Mutating a minibinder against a Clostridioides transposase family protein

The target is a transposase family protein from Clostridioides.

Target sequence: MYELNLPEFILIDTYIHMNSIIFYVKPKKKPSSCIYCGGILYKHASTKRCAKDINIGNKKVTITINATRFKCPECKSTFTQQFDSIDYRDKVTKRLINHIILEARKKPLEQIAFETGLSITTVKKIVNHQNPF

Starting binder sequence: SDKEIMREVMKEYEKALDEAFDKNPPAGHAVLVEAWFEVSDELDDFDYVDELREFLSDSQKRKLDKLYKKLQ

Predicted structure:
């Protein structure tokens, strides 16, 4: 059995293919209150979000998250549940970000993109975000 | 436009989606996620796989919905 080791999530199922793995997960915890007013939140919608994670062997890993959008009736705002382990801007786990930054010191970015299954554009964004010069 | 970019990417994956969804729903979903990553490289505010759902056939949507229901 594969261990995901992302404590914010519960593993629902795993799909294994020749060159890839998909982990289907749901959040372990719900948000408790609105970030703007502290009020009670209501589930607004369900949606699926995806993030790339570190490869397992030669297989590329995708995490599919059964995420929830919430509505605060006091603020009349909606927002998507966020997780500390996921970078939604680049659609990757934060541990994959750290892995890519370390690999960028040893390898061309094109090789990193090929190995991770991320686009060269995404790999460049990740590296440039950590080194803005 | 955003919809034109999404249509062009989904056209590239059309045959792969049909074949993968006929095999099994997780295979079809894997192809959809790959298309989503390609679209998201070109669109800054494209956060959800579900936004590509409108470009699936009714049969593909049903297979996807069955998969997601099994994962509840």
């Amino acid at each position: 059995m594969y261990e995901l080791n992302l404590p914010e999530f519960i593993l629902i199922d795993t799909y294994i293919h020749m060159n890839s793995i998909i982990f289907y997960v749901k959040p372990k915890k719900k948000p408790s209150s609105c970030i703007y007013c502290g009020g009670i939140l209501y589930k607004h919608a369900s949606t699926k979000r995806c993030a790339k994670d570190i490869n397992i062997g030669n297989k590329k890993v995708t995490i599919t998250i059964n995420a929830t959008r919430f509505k605060c009736p006091e603020c009349k705002s909606t927002f998507t549940q966020q997780f500390d382990s996921i970078d939604y801007r680049d659609k990757v786990t934060k541990r994959l970000i750290n892995h890519i930054i370390l690999e960028a010191r040893k390898k061309p970015l094109e090789q990193i993109a090929f190995e991770t299954g991320l686009s060269i554009t995404t790999v460049k964004k990740i590296v440039n975000h950590q080194n803005p010069f | 436009s955003d919809k034109e970019i999404m249509r062009e990417v989904m056209k590239e994956y059309e045959k792969a989606l049909d074949e993968a969804f006929d095999k099994n729903p997780p295979a079809g979903h894997a192809v959809l996620v790959e298309a989503w990553f390609e679209v998201s490289d070109e669109l800054d505010d494209f956060d959800y796989v579900d936004e590509l759902r409108e470009f699936l056939s009714d049969s593909q949507k049903r297979k996807l919905d069955k998969l997601y229901k099994k994962l509840q």

Nothing here is measured in a lab: every structure and every effect comes from computational prediction.

The first candidate carries A30N, which in the model renders the binder far less sticky toward the target. The binder's Ala30, in helix 2, only grazes target Ile22, and with asparagine there the complex cannot be modelled reliably. A larger, polar side chain may fit poorly beside that hydrophobic residue. The starting design remains the incumbent, the design to beat.

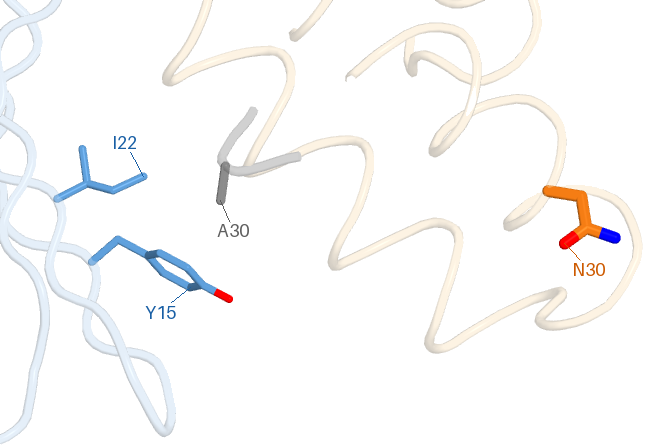
A30N is overlaid on the earlier design's pose, with the old side chain in gray, the new one in orange and target Tyr15 and Ile22 in blue. Only one of the repeated predictions is pictured each time, with dashes for its possible hydrogen bonds; the text counts only contacts that most of the models share.

Introducing P26E and W36Y, both in helix 2, is predicted to raise binding. Glu26 rests on target Tyr15 as the proline does, despite the nearby negative charge of target Asp13, and Tyr36 keeps the tryptophan's contacts with target Cys50 and Lys91. Elsewhere, binder Ala30, Phe37 and Leu67 gain contact with target Tyr15, Thr62 and Tyr24 respectively, while binder Leu71 leaves target Asp13. The binder may be settling more snugly, though neither mutation can be credited alone. Both pass into the new incumbent.

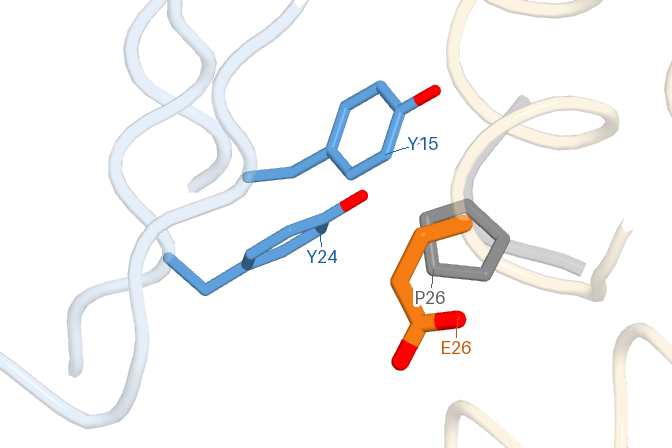
P26E is shown with target Tyr15 and Tyr24.

According to the prediction, the candidate with V33Y, F46Q and L71Q binds far worse than the incumbent. Before the change, binder Val33 sits against target Cys50, and the loop backbone at binder Phe46 hydrogen-bonds to target Lys91. Leu71, in the binder's helix 4, lies against target Ile12 and Tyr24. The candidate has no trustworthy pose, so crowding at position 33 and lost hydrophobic contact at 71 are only possible explanations.

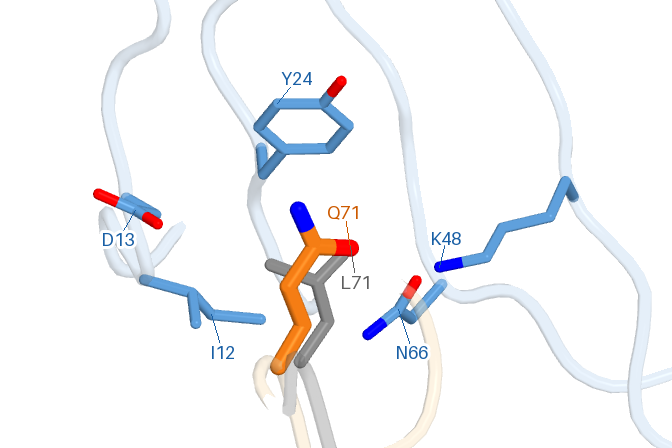
L71Q is shown among target Ile12, Asp13, Tyr24 and Asn66.

Together, E26R, D50P and L67F make the modelled binder much less sticky. Arg26 turns the like-charge pairing with target Asp13 into a salt bridge, Phe67 keeps the leucine's contact with target Tyr24, and Pro50 in helix 3 only brushes target Thr47. However, the binder's loop loses the bonds from Phe46 and Asp47 to target Lys91, and from Tyr48 to target Thr80. Proline restricts the backbone and may disturb this adjacent loop, outweighing any benefit from the salt bridge.

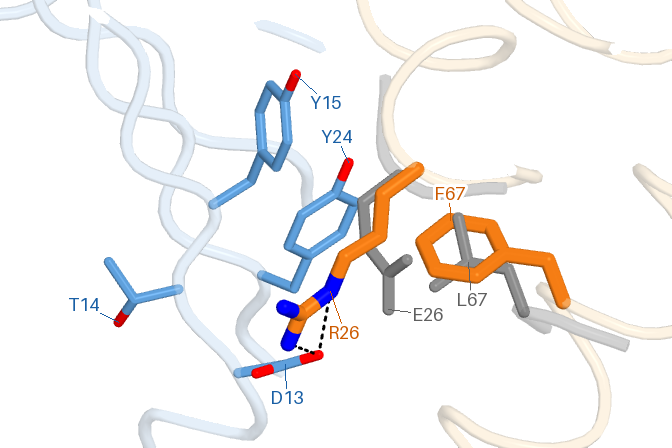
E26R and L67F appear with target Asp13, Tyr15 and Tyr24.

Introducing K70R in helix 4 is expected to leave binding about the same. Lysine and arginine both form a salt bridge with target Asp13, so the swap probably adds little. Binder Ala30 loses its contact with target Tyr15 at no evident cost, and the incumbent keeps Lys70.

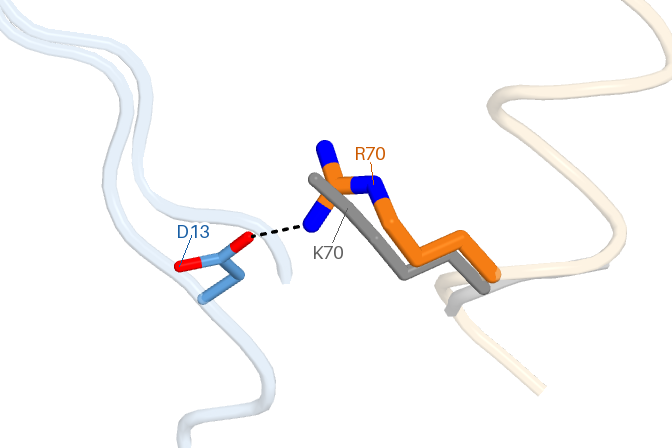
K70R is shown beside target Asp13.

The Y48E candidate is predicted to bind about as well as the incumbent. In the binder's loop, Tyr48 lies against target Thr47, Arg49 and Arg69 and hydrogen-bonds to target Thr80. Glutamate hydrogen-bonds to both threonines and forms a salt bridge with Arg69, while binder Asp47 loses its bridge to target Lys91. The gains and losses seem to cancel, suggesting that this polar, positive patch does not require a ring. The mutation is not kept.

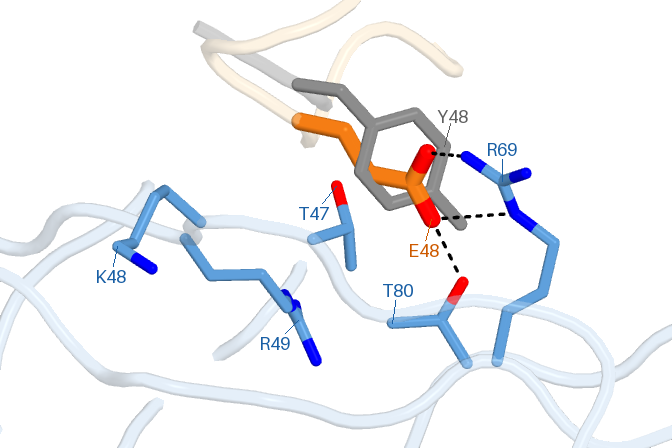
Y48E is shown among target Thr47, Arg49, Arg69 and Thr80.

In the model, L67Q and L71A in helix 4 render the binder far less sticky. Gln67 stays against target Tyr24 and adds a hydrogen bond to it. Ala71 also touches Tyr24, but lacks the leucine's contact with target Ile12 and its backbone hydrogen bond to target Asn66. The new polar bond probably cannot make up for the hydrophobic surface removed with the leucines.

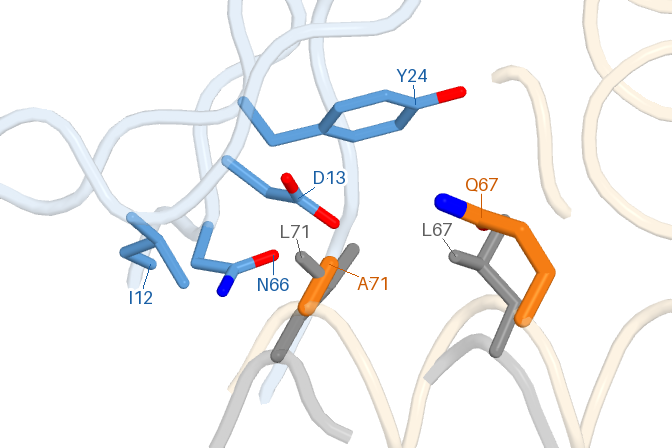
L71A and L67Q appear with target Ile12, Tyr24 and Asn66.

Introducing V33S and L67Y is predicted to lower binding sharply. Whereas Val33 presses against target Cys50, the smaller, polar serine only skims it and target Ile22. Tyr67 keeps contact with target Tyr24. Binder Asp50 gains a hydrogen bond to target Thr47, and binder Leu71 loses its bond to target Asn66. An underfilled hydrophobic site at position 33 is a plausible cause, although the tyrosine may contribute.

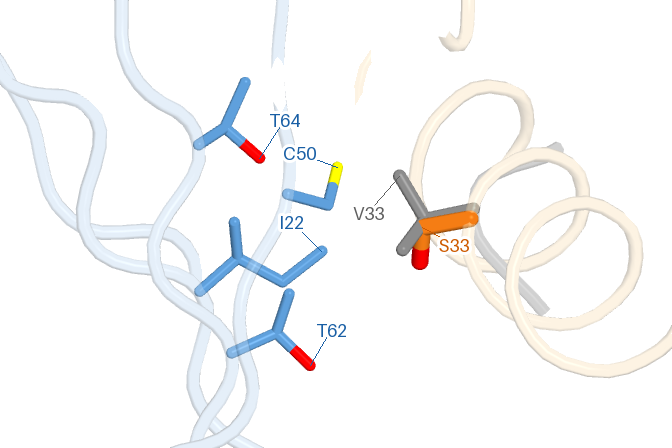
V33S is shown with target Ile22, Cys50, Thr62 and Thr64.

According to the prediction, the candidate with D41Y and F46V binds worse than the incumbent. In helix 2, Asp41 hydrogen-bonds to target Ser119, while tyrosine merely leans on it. In the loop, Val46 lacks the backbone hydrogen bond that Phe46 makes to target Lys91, and binder Asp47 loses its salt bridge to the same lysine. These missing polar links may account for the decline.

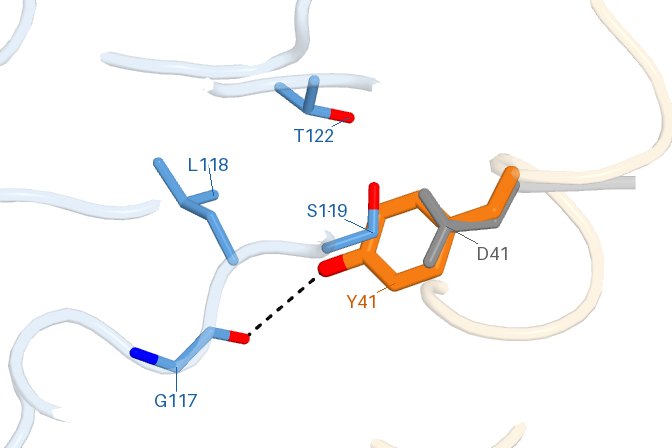
D41Y is shown near target Ser119 and Thr122.

Combining E26D, A27N and Y48W leaves the modelled binder much less sticky. The first two mutations alter helix 2 beside target Tyr15, which Glu26 rests on and Ala27 just reaches. The third puts a bulkier ring in the loop and removes the tyrosine that hydrogen-bonds to target Thr80. No dependable pose emerges, so the contacts cannot show which change is responsible.

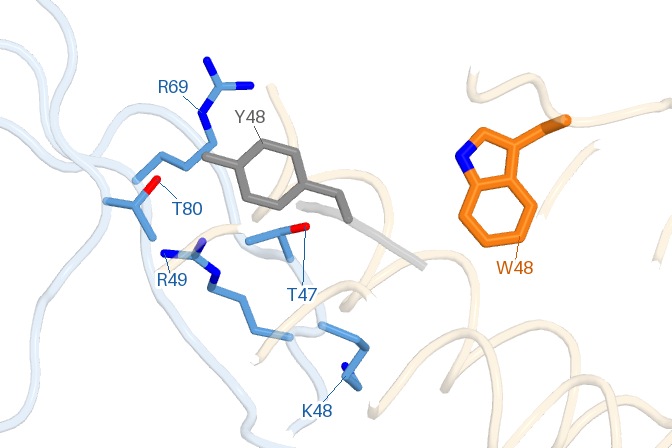
Y48W is overlaid on the earlier design's pose, near target Thr47, Arg49, Arg69 and Thr80.

Introducing Y36L and F37D is expected to lower binding greatly. Leu36 keeps target Cys50 but loses target Lys91. Phe37 spreads across target Cys50, Ala51, Lys52 and Thr62, whereas aspartate holds only Lys52, with which it forms a salt bridge. Binder Val33 also shifts from target Cys50 to Thr62. Removing both rings from helix 2 appears to uncover more of the target's strands than a charge pair can compensate for.

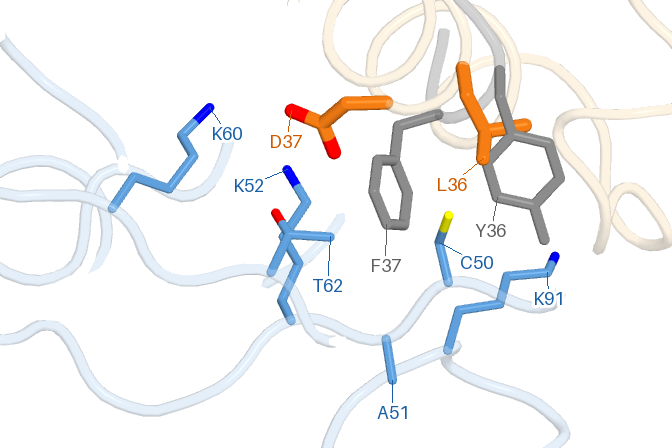
F37D and Y36L appear with target Cys50, Ala51, Lys52, Thr62 and Lys91.

The candidate with E19N, H29Y and V33I is predicted to bind better than the incumbent. Position 19, in helix 1, has no lasting target contact in either form. Tyr29 lies against target Tyr24 and Thr64 as the histidine does, but hydrogen-bonds to Thr64 instead of Tyr24. Ile33, one carbon larger than valine, keeps target Cys50 and reaches target Ile22. Binder Tyr36 gains a hydrogen bond to the Cys50 backbone, while binder Val49 and Leu67 ease away from Cys50 and Tyr24 respectively. Fuller packing along helix 2 is a likely explanation, though no mutation is tested separately. All three enter the new incumbent.

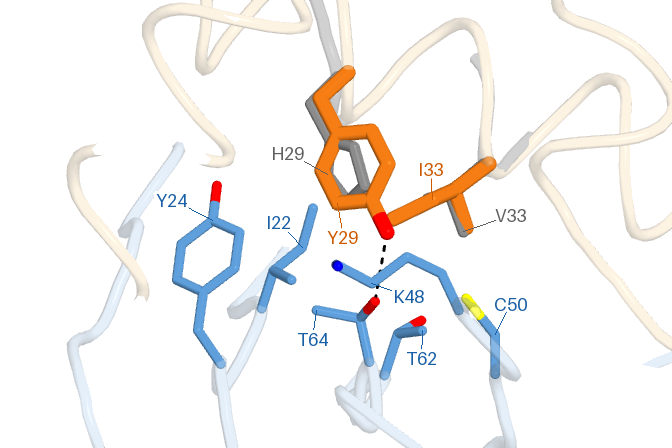
H29Y and V33I are shown with target Ile22, Tyr24, Cys50 and Thr64.

In the model, Y48D renders the binder stickier toward the target. Aspartate gives up the tyrosine's contacts with target Arg49, Arg69 and Thr80, stays against target Thr47 and hydrogen-bonds to the backbone of target Lys48. Binder Asp47 loses its salt bridge to target Lys91. Negative charge should suit this basic patch, but glutamate makes little difference in the earlier incumbent, so the shorter reach and the backbone bond may be what count. This candidate becomes the incumbent.

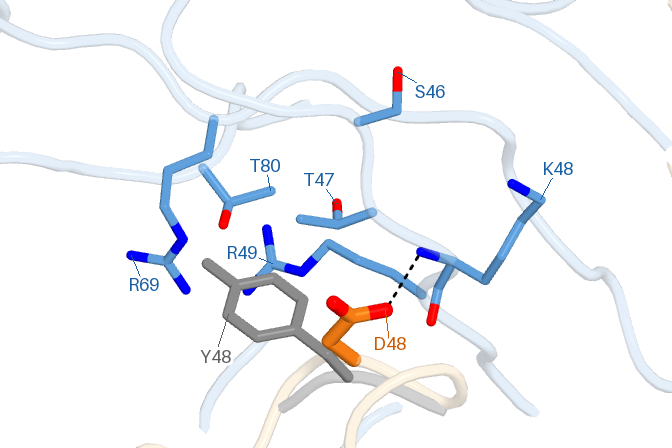
Y48D is shown among target Thr47, Lys48, Arg49, Arg69 and Thr80.

Introducing A27E in helix 2 is predicted to leave binding essentially unchanged. Alanine hardly reaches target Tyr15, while glutamate touches and hydrogen-bonds to both target Tyr15 and His17. Those bonds may only repay the cost of drawing a charged group away from water. The incumbent keeps Ala27.

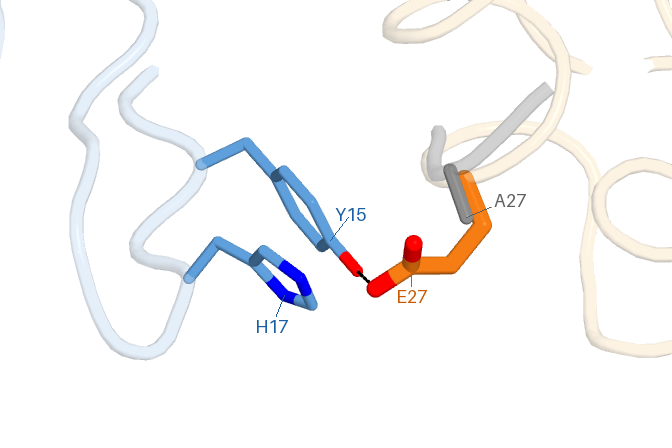
A27E is shown beside target Tyr15 and His17.

According to the prediction, the candidate with Y36R and L67M binds far worse than the incumbent. Arg36 loses the tyrosine's contact with target Arg49 and its hydrogen bond to the target Cys50 backbone, and it puts a positive charge beside target Lys91. Binder Ser40 and Phe46 both lose their hold on that lysine, possibly because the repulsion displaces it. Met67 sits more firmly on target Tyr24, and binder Asp44 gains a salt bridge to target Lys125, but these gains do not rescue the candidate.

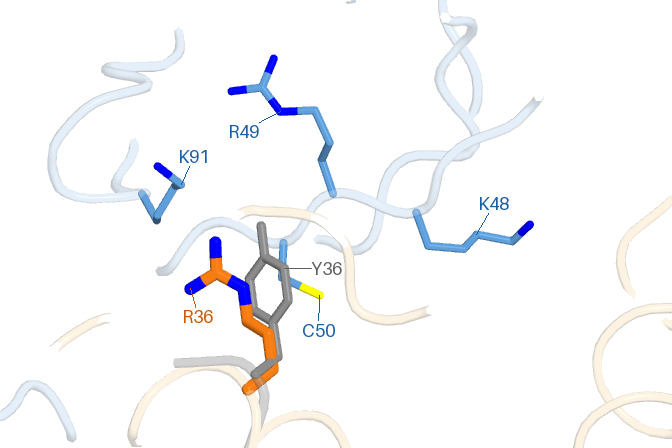
Y36R is shown with target Arg49, Cys50 and Lys91.

Together, A27D, Y29W and K70P make the modelled binder far less sticky. Asp27 hydrogen-bonds to target His17. Trp29 spreads over target Tyr15, Ile22, Tyr24 and Thr64 but lacks the tyrosine's hydrogen bond to Thr64, and Pro70 loses the lysine's faint contact with target Asp13. The broader contacts do not explain the drop. Proline may disrupt helix 4 next to binder Leu71, or the lost hydrogen bond may matter.

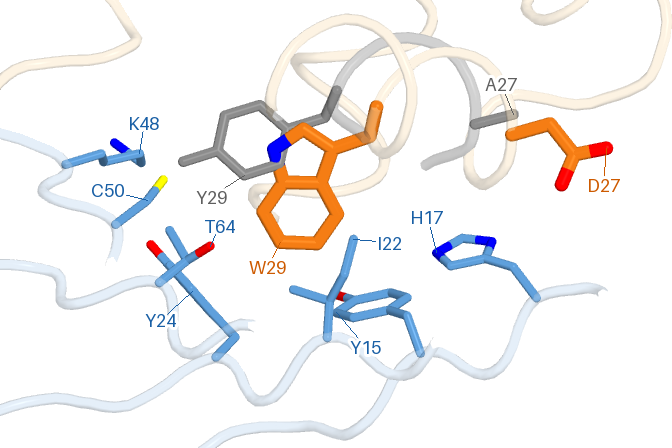
Y29W and A27D appear with target Tyr15, His17, Ile22, Tyr24 and Thr64.

Introducing Y36L alone is predicted to lower binding steeply. Leucine still touches target Cys50, but loses the hydrogen bond to its backbone and the contacts with target Arg49 and Lys91. Binder Asp48 also trades its bond to the target Lys48 backbone for one to target Thr47. Since tryptophan and tyrosine are both accommodated at position 36, the site seems to need a broad aromatic side chain, with hydrophobicity alone falling short.

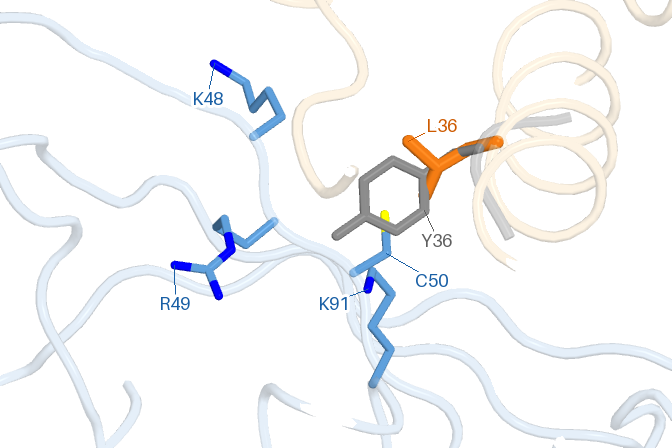
Y36L is shown with target Arg49, Cys50 and Lys91.

The best design carries E19N, P26E, H29Y, V33I, W36Y and Y48D. It is predicted to bind far better than the starting design, and its interface is modelled with confidence.

Final binder sequence: SDKEIMREVMKEYEKALDNAFDKNPEAGYAVLIEAYFEVSDELDDFDDVDELREFLSDSQKRKLDKLYKKLQ

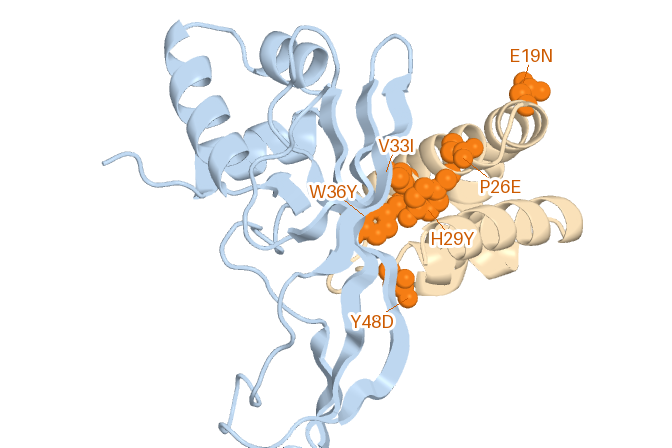
The whole final complex is shown with the target in pale blue, the binder in pale orange and the side chains that differ from the start as orange spheres.

Against this target, the predictions favor a helix 2 that covers the target's strands with aromatic and hydrophobic side chains. Binder Tyr29 lies on target Tyr24 and Thr64, Ile33 spans target Ile22 and Cys50, and Phe37 covers the target from Cys50 to Lys52. The clearest single requirement is a ring at binder position 36, where tyrosine meets target Arg49, Cys50 and Lys91.

Beyond that core, the predictions favor polar and acidic residues. Binder Asp41 hydrogen-bonds to target Ser119 and Thr122, while Asp47, Asp48 and Asp50 face the target's basic patch of Lys48, Arg49 and Arg69. Of these aspartates, only Asp48 is shown to help on its own. Backbone hydrogen bonds tie binder Phe46 to target Lys91 and binder Val49 to target Lys48, and in helix 4 a hydrophobic Leu71 covers target Ile12 and Tyr24.

The predictions disfavor leucine at binder position 36. With less certainty, because the mutations come in groups, they also disfavor arginine there, serine or tyrosine at 33, aspartate at 37, a small or polar residue at 71, and proline in helices 3 and 4. They prefer alanine to asparagine at position 30, and they give little reward for an added salt bridge or hydrogen bond when the surrounding hydrophobic packing is lost.